# A nanobody against a Vibrio DUF3316 protein

The target is a DUF3316 domain-containing protein from Vibrio, possibly just one domain of it.

Target sequence: MKKALVILTTMSLSAGAFAAVNTAEKETTIATDAYQSQQQAYDAGFKLVDQLNQLPAEKLAQELNIFDAQIATESLKVTDAEVKVEPFAPKEGQIQYRALVDVDYQYTMRGGQS

Starting nanobody: QVQLQESGGGTVQPGGSLKLSCSAAPELISSINVMGWFRQAPGQEREFVAGISLDNGGTYYADSVKGRFTISRDNAMNAVYLQMNSVKAEDTAVYYCAAGSSFLLYEGEENYDYWGQGTQVTVSS

Computed backbone of the complex, before any changes:
């Protein structure tokens, strides 16, 4: 009982394997409008990142257009968000900047319990 | 079918004030989470002016209007207002109300699913 009980509490090996099997990882990109400076574009991009990170799973699912009944919506989360700033010139001598927010997100499928 | 209706446009002198209103149709209320204002001057692309989250009340302004314009909402009427103070000739444009189902508040036109027909603001010099 003493040593067997401690060994039973390390059954985390089986739990870890099940979690890895049902996880989906996805990505999307959100582009901002144009700005006159890189700093303005970065600021806009990180404002979007802050908003994404504050959304509860249900609202994040609506934002990402996720309505599949096989998805455990409560498991949806942003795992990474990266802001890139892209320079472009719509006219000669008019350099502008836009932020590209690359969003990585993760969810699990409901298949394990039904 | 008119889902967003602007009002309050007109002529105003430089340095003056004007208040624009936008009401959302009752059937739209439950499907939108952001509202905002865009404007288009003759020969120009439509540009973002200001936006407000209907979810948390957060606001966002274009740099060209910060400190002069204020966006606000009326919870009871599902209406959004743009208070325009210290107006300039460059503010002359057709102003469009827009609304979207996204919970994200930002300036991209693609964030907004519904558009009004526009109201003219003219700043006479």

Numbering runs sequentially along each chain, without an antibody scheme. Every structure here is predicted, and every verdict on binding is computed from those structures rather than measured.

The nanobody leans mostly on CDR3. Its Phe103 lies against target Leu55, Lys59 and Gln62, Leu104 against target Leu48, Leu52 and Glu63, and Tyr106 against target Leu48. Ser102 and the Phe103 backbone hydrogen-bond to target Glu63, the Leu105 backbone to target Gln51, and Glu107 to target Tyr35. From CDR2, Asp55 pairs with target Lys59 and Tyr60 rests on target Lys47.

Each variant mutates the nanobody and is compared with the incumbent, the best design so far.

## 1. Gly58Asn

Gly58, in CDR2, has no steady contact with the target. The mutation is predicted to be neutral, so the starting design stays. Asparagine finds no partner either.

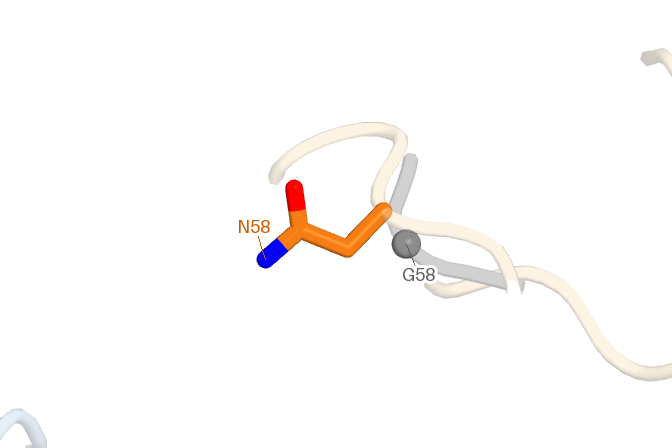
Gly58Asn, with the old residue gray and the new one orange; target residues, blue in these close-ups, are too distant to be drawn. In every panel, a dashed line is a polar contact in that particular model; a bond that most other predictions lack is treated as absent in the text.

## 2. Leu105His

Leu105 holds target Gln51 through a backbone hydrogen bond. With histidine, the model finds binding far less likely. No reliable pose emerges, suggesting that this side chain matters, perhaps for the shape of the loop.

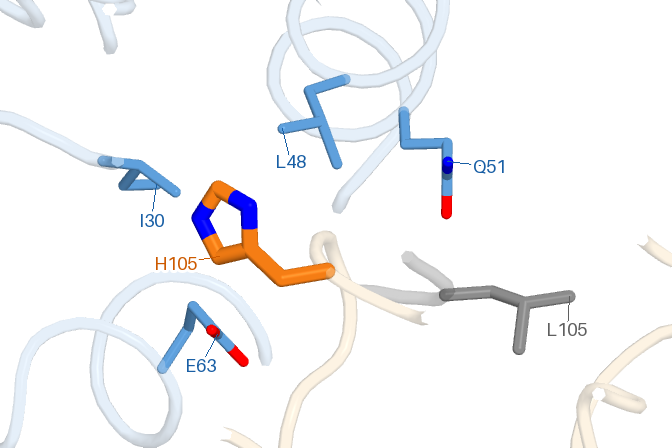
Leu105His overlaid on the incumbent's pose, near target Leu48, Gln51 and Glu63.

## 3. Phe103Arg

Phe103 covers target Leu55, Lys59 and Gln62. Arginine brings a large predicted loss, and the nanobody cannot be placed with confidence. Probably a positive charge is a poor substitute for a ring between a leucine and a lysine.

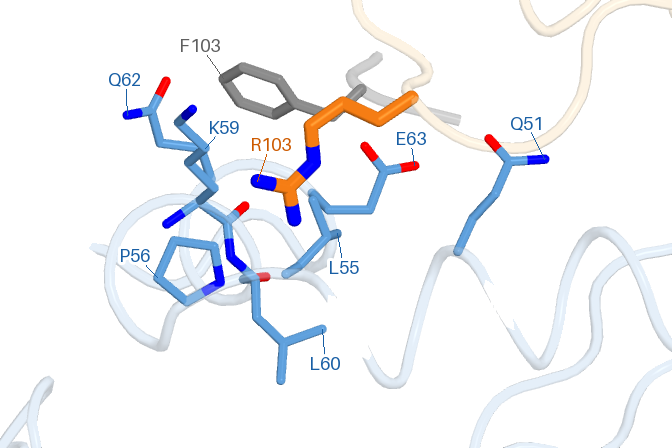
Phe103Arg overlaid on the incumbent's pose, beside target Leu55, Lys59 and Gln62.

## 4. Gly100Ser

Gly100 sits early in CDR3, without steady target contact. Serine is a predicted gain, and this variant becomes the incumbent. Ser100 makes no steady contact either, but the loop beyond it changes partners: Glu107 lets go of target Tyr35, while Asn111 and the backbones of Glu107 and Gly108 hydrogen-bond to target Asp33. Replacing a flexible glycine may favor this loop conformation.

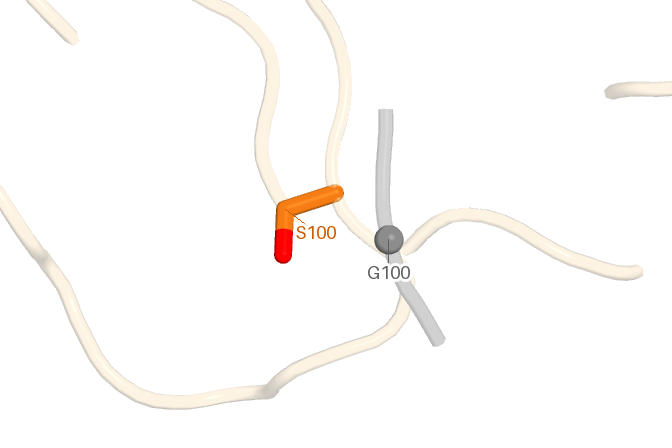
Gly100Ser, with no target residue near enough to draw.

## 5. Tyr106Phe

Tyr106 now rests on target Asp33. Removing its hydroxyl is predicted to be harmless but no better, and the incumbent stands. Phenylalanine touches target Asp33 and Leu48, while Leu104 reaches target Ile30. The ring alone appears sufficient.

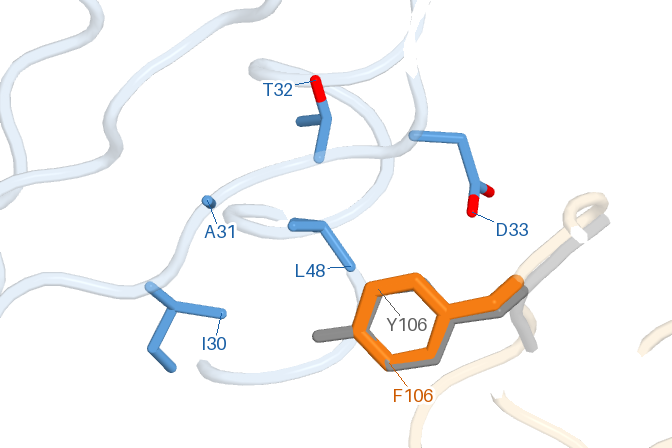
Tyr106Phe with target Ile30, Asp33 and Leu48.

## 6. Gly108Pro

The Gly108 backbone hydrogen-bonds to target Asp33. By the model, the proline variant is much less likely to bind. The pose shifts: proline lies against target Thr32 and Asp33, but the Asp33 bonds from positions 107, 108 and 111 are gone. Its rigid ring and missing backbone NH probably disrupt that network.

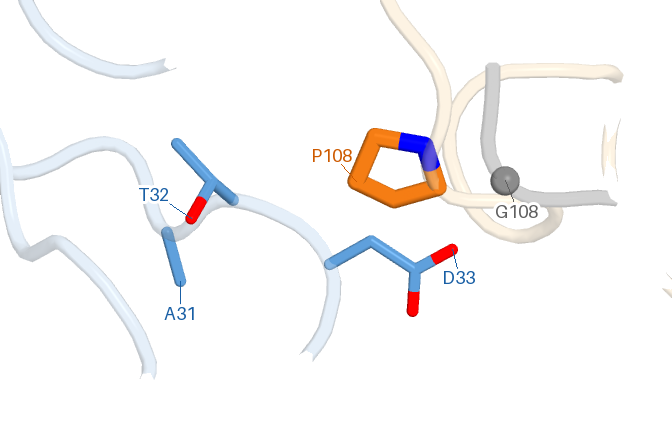
Gly108Pro next to target Ala31, Thr32 and Asp33.

## 7. Leu104Thr

Leu104 nestles among target Leu48, Gln51, Leu52 and Glu63. Threonine is predicted to be very harmful. The model settles on no convincing complex, plausibly because a short, polar side chain cannot fill the space against the target's leucines.

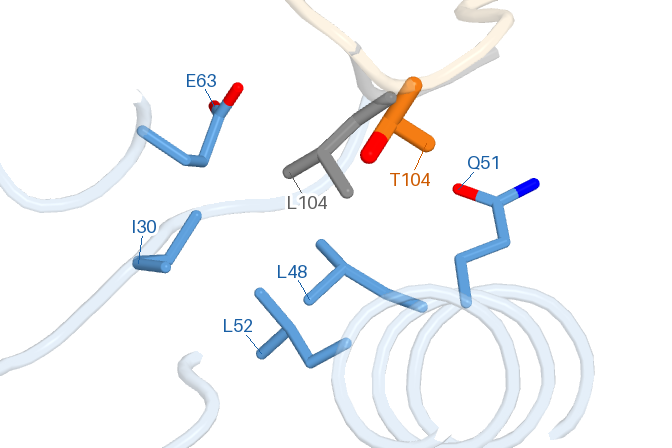
Leu104Thr overlaid on the incumbent's pose, among target Leu48, Gln51, Leu52 and Glu63.

## 8. Asp55Glu/Leu104Phe/Leu105Phe/Glu110Gly

Asp55 pairs with target Lys59, Leu104 meets the target's leucines, Leu105 bonds to target Gln51, and Glu110 sits near the like-charged target Asp33. Together the mutations give a large predicted loss. Glu55 lacks the salt bridge and Tyr106 leaves target Asp33. Yet Phe104 adds target Ile30 and Leu55, Phe105 leans on target Gln51, and the Gly110 backbone bonds to target Asp33. Crowding is possible, but no single mutation can be blamed.

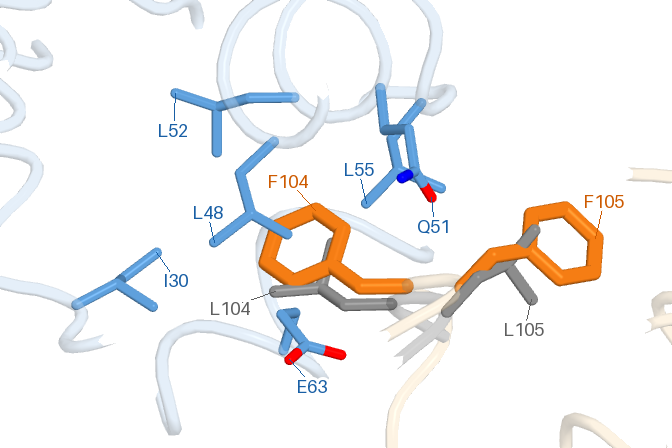
Leu104Phe and Leu105Phe with target Ile30, Leu48, Gln51 and Leu52.

## 9. Leu105Met

Leu105 contacts target Gln51 through its backbone. Methionine leaves the variant about as likely to bind, by the model, and is not kept. The bond survives, and Tyr106 regains target Leu48. Given the histidine result, this position may prefer a flexible, nonpolar side chain.

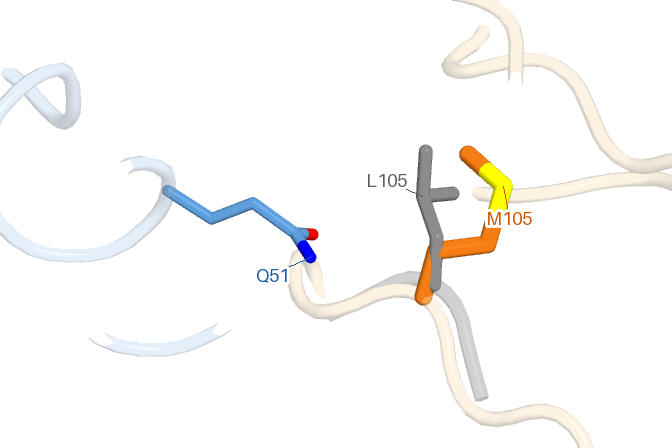
Leu105Met beside target Gln51.

## 10. Asp55Trp

Asp55 forms a salt bridge with target Lys59. Tryptophan is predicted to be helpful, making this the new incumbent. The indole spreads across target Gln54, Leu55, Pro56 and Lys59. Meanwhile Asn56 bonds to target Gln54, Tyr106 touches target Leu48, and Glu107 recovers its bond to target Tyr35. Broad packing seems worth more here than an ion pair that competes with water.

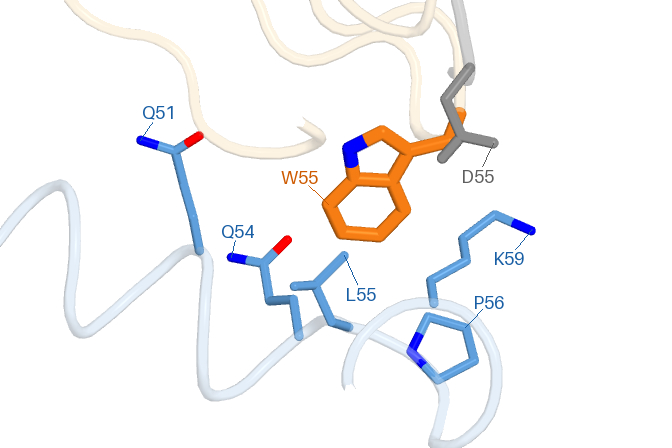
Asp55Trp against target Gln54, Leu55, Pro56 and Lys59.

## 11. Gly108His

Gly108 still offers its backbone to target Asp33. Histidine makes binding less likely, by the model. It keeps the bond and adds packing on that aspartate, so the contacts do not explain the loss. As with proline, the loop may miss glycine's conformational freedom.

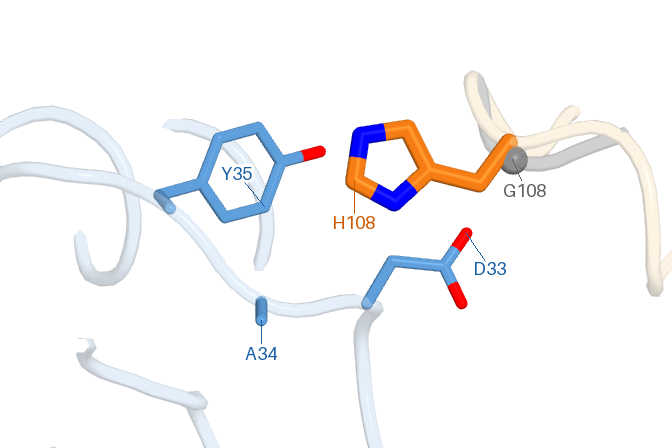
Gly108His near target Asp33, Ala34 and Tyr35.

## 12. Ser101Arg

Ser101 has no lasting target contact. Arginine yields neither a predicted gain nor a loss, so serine stays. Although Tyr60 picks up a bond to target Gln51, Arg101 itself engages nothing, which probably explains the tolerance.

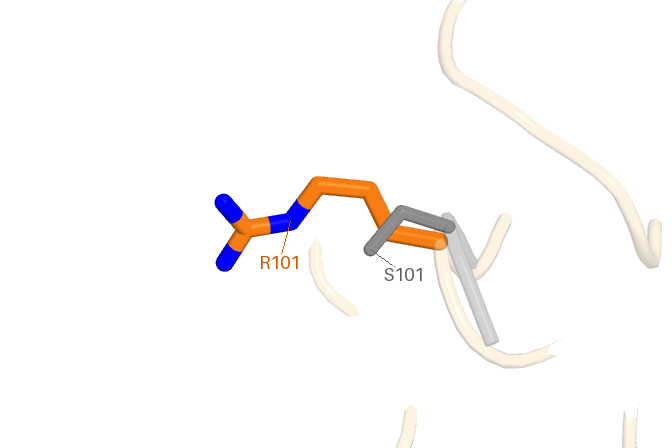
Ser101Arg, with no target residue in drawing range.

## 13. Ser31Arg/Gly58Asn/Thr59Ala/Asn111Arg

Ser31 in CDR1 and Gly58 and Thr59 in CDR2 make no steady contacts, while Asn111 bonds to target Asp33. The model rates this variant more likely to bind, and all four mutations carry forward. Arg111 forms a salt bridge with target Asp33 and bonds to the backbone of target Ala31 and Thr32. Asn58, idle in variant 1, now bonds to target Gln54. Arg31 and Ala59 stay out of contact, and framework Lys66 comes near the like-charged target Lys47. Arg111 is an attractive explanation, but no variant isolates it.

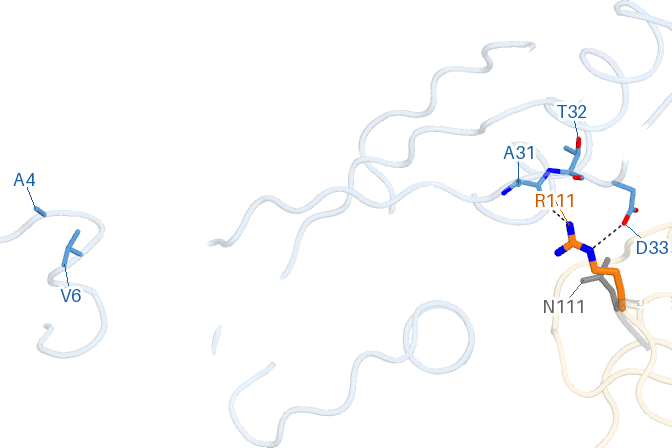
Asn111Arg with target Ala31, Thr32 and Asp33.

## 14. Leu104Arg

Leu104 remains seated against target Leu48, Gln51, Leu52 and Glu63. A large predicted loss follows, with no dependable pose. Even with target Glu63 nearby, burying a charge against leucines is presumably too costly.

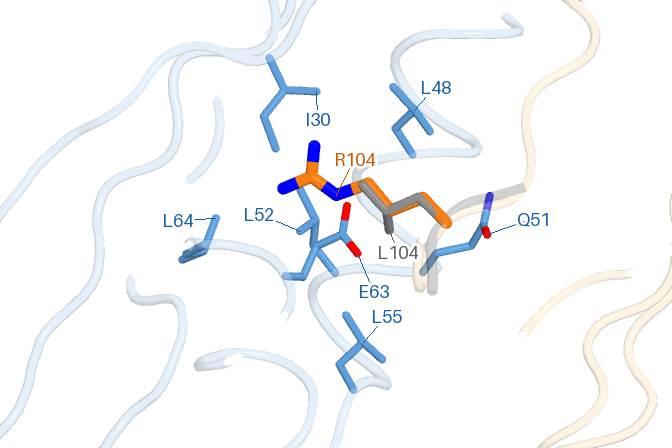
Leu104Arg overlaid on the incumbent's pose, near target Leu48, Leu52 and Glu63.

## 15. Asn56Phe

Asn56 hydrogen-bonds to target Gln54. Phenylalanine is predicted to be harmful. It gives up that bond and lies on target Leu55, while neighboring Trp55 loses target Gln54, Leu55 and Pro56. The two rings appear to compete for one surface.

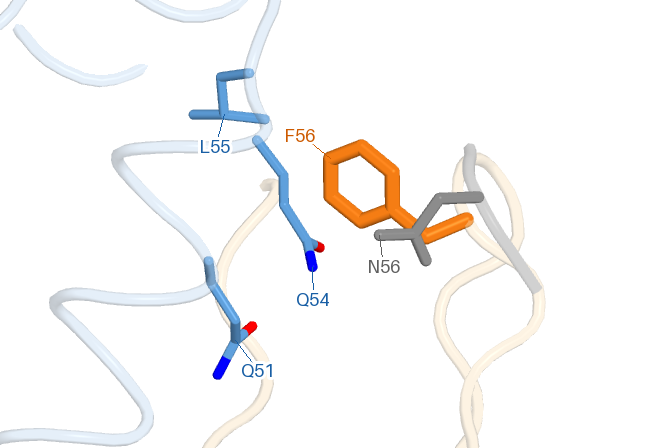
Asn56Phe beside target Gln51, Gln54 and Leu55.

## 16. Ser53Lys/Phe103Ile/Leu105Phe/Tyr106Asp

Ser53 grazes target Gln51, Leu105 bonds to it, Phe103 covers target Leu55, Lys59 and Gln62, and Tyr106 touches target Asp33 and Leu48. This combination is far less likely to bind, by the model, which offers no trustworthy pose. Losing the rings at 103 and 106, or placing an acid beside target Asp33, could each contribute.

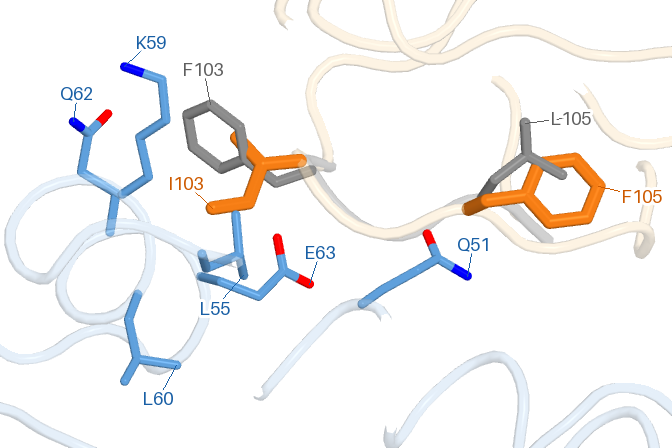
Phe103Ile and Leu105Phe overlaid on the incumbent's pose, with target Gln51, Leu55 and Lys59.

## 17. Trp55Phe/Asn58Ser/Ser102Phe/Leu105Phe

Trp55 spans target Gln54 to Lys59, while Asn58, Ser102 and Leu105 bond to target Gln54, Glu63 and Gln51, respectively. The set is predicted to be strongly harmful. Phe55 reaches only target Pro56 and Lys59, positions 56 and 58 both lose target Gln54, and Phe102 merely rests on target Glu63. Phe105 keeps its backbone bond. The damage may be cumulative.

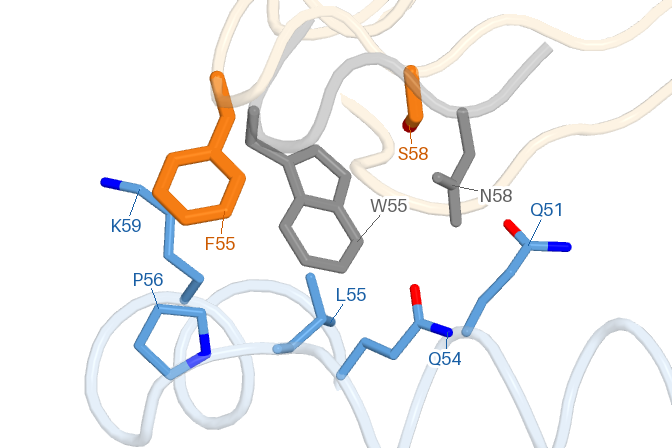
Trp55Phe and Asn58Ser with target Gln54, Leu55, Pro56 and Lys59.

## 18. Ser53Thr/Ser102Asn/Tyr106Thr/Arg111Leu

Ser53 brushes target Gln51, Ser102 bonds to target Glu63, Tyr106 touches target Asp33 and Leu48, and Arg111 grips target Ala31 to Asp33. The predicted loss is large. Thr53 still brushes target Gln51, but the other new residues meet the target's N-terminus, Lys2 to Leu5, instead of their former partners. Glu107 trades target Tyr35 for Lys47. CDR3 seems to lose its seating, though the mutations cannot be separated.

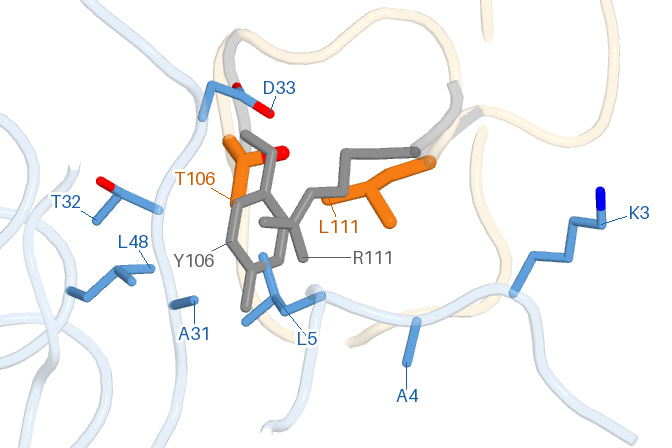
Tyr106Thr and Arg111Leu with target Lys3, Leu5, Asp33 and Leu48.

## 19. Leu104Trp

Leu104 occupies its niche among target Leu48, Gln51, Leu52 and Glu63. With tryptophan, binding becomes much less likely, by the model. The indole adds target Ile30 and Leu55 and bonds to target Glu63, but Phe103 loses target Gln62 and Tyr106 loses target Leu48. It is probably too bulky and displaces its neighbors.

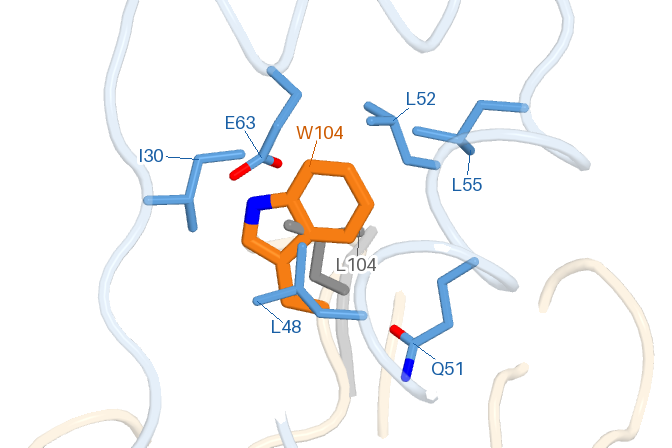
Leu104Trp among target Ile30, Leu48, Leu52 and Glu63.

## What this target wants

The best design is variant 13, carrying Ser31Arg/Asp55Trp/Gly58Asn/Thr59Ala/Gly100Ser/Asn111Arg. Its predicted interface is confident, and the model finds it far more likely to bind than the starting nanobody.

Final sequence: QVQLQESGGGTVQPGGSLKLSCSAAPELISRINVMGWFRQAPGQEREFVAGISLWNGNAYYADSVKGRFTISRDNAMNAVYLQMNSVKAEDTAVYYCAASSSFLLYEGEERYDYWGQGTQVTVSS

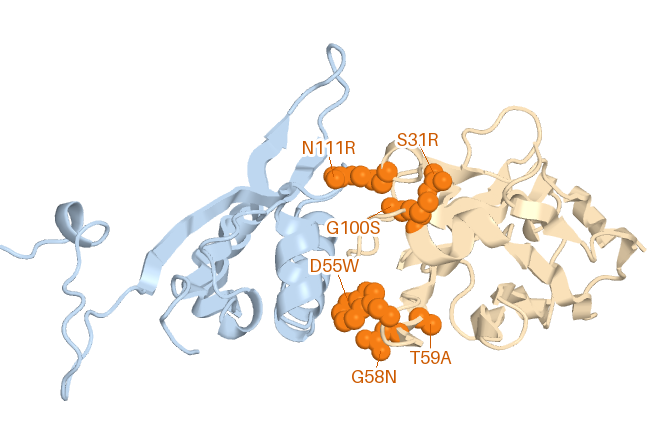
The final complex, target pale blue and nanobody pale orange, with side chains that differ from the start as orange spheres.

The predictions favor a hydrophobic CDR3 core against the target's helical face: Phe103 over target Leu55 and Lys59, and a medium-sized nonpolar residue, Leu104, against target Leu48 and Leu52. Binder position 105 takes leucine or methionine, and 106 takes tyrosine or phenylalanine.

Around that core, they favor polar contacts with the target's Asp33 loop, supported by the binder's Ser100 and Gly108. Arg111 suits this acidic spot, though it arrives with other mutations. In CDR2, they favor a broad ring, Trp55, over target Leu55 and Pro56, with asparagines at 56 and 58 bonding to target Gln54.

The predictions argue against arginine at binder positions 103 and 104, a small polar or oversized residue at 104, histidine at 105, replacing Gly108, and a second ring at 56. Extra contacts are a poor guide when they come at the expense of a neighbor's.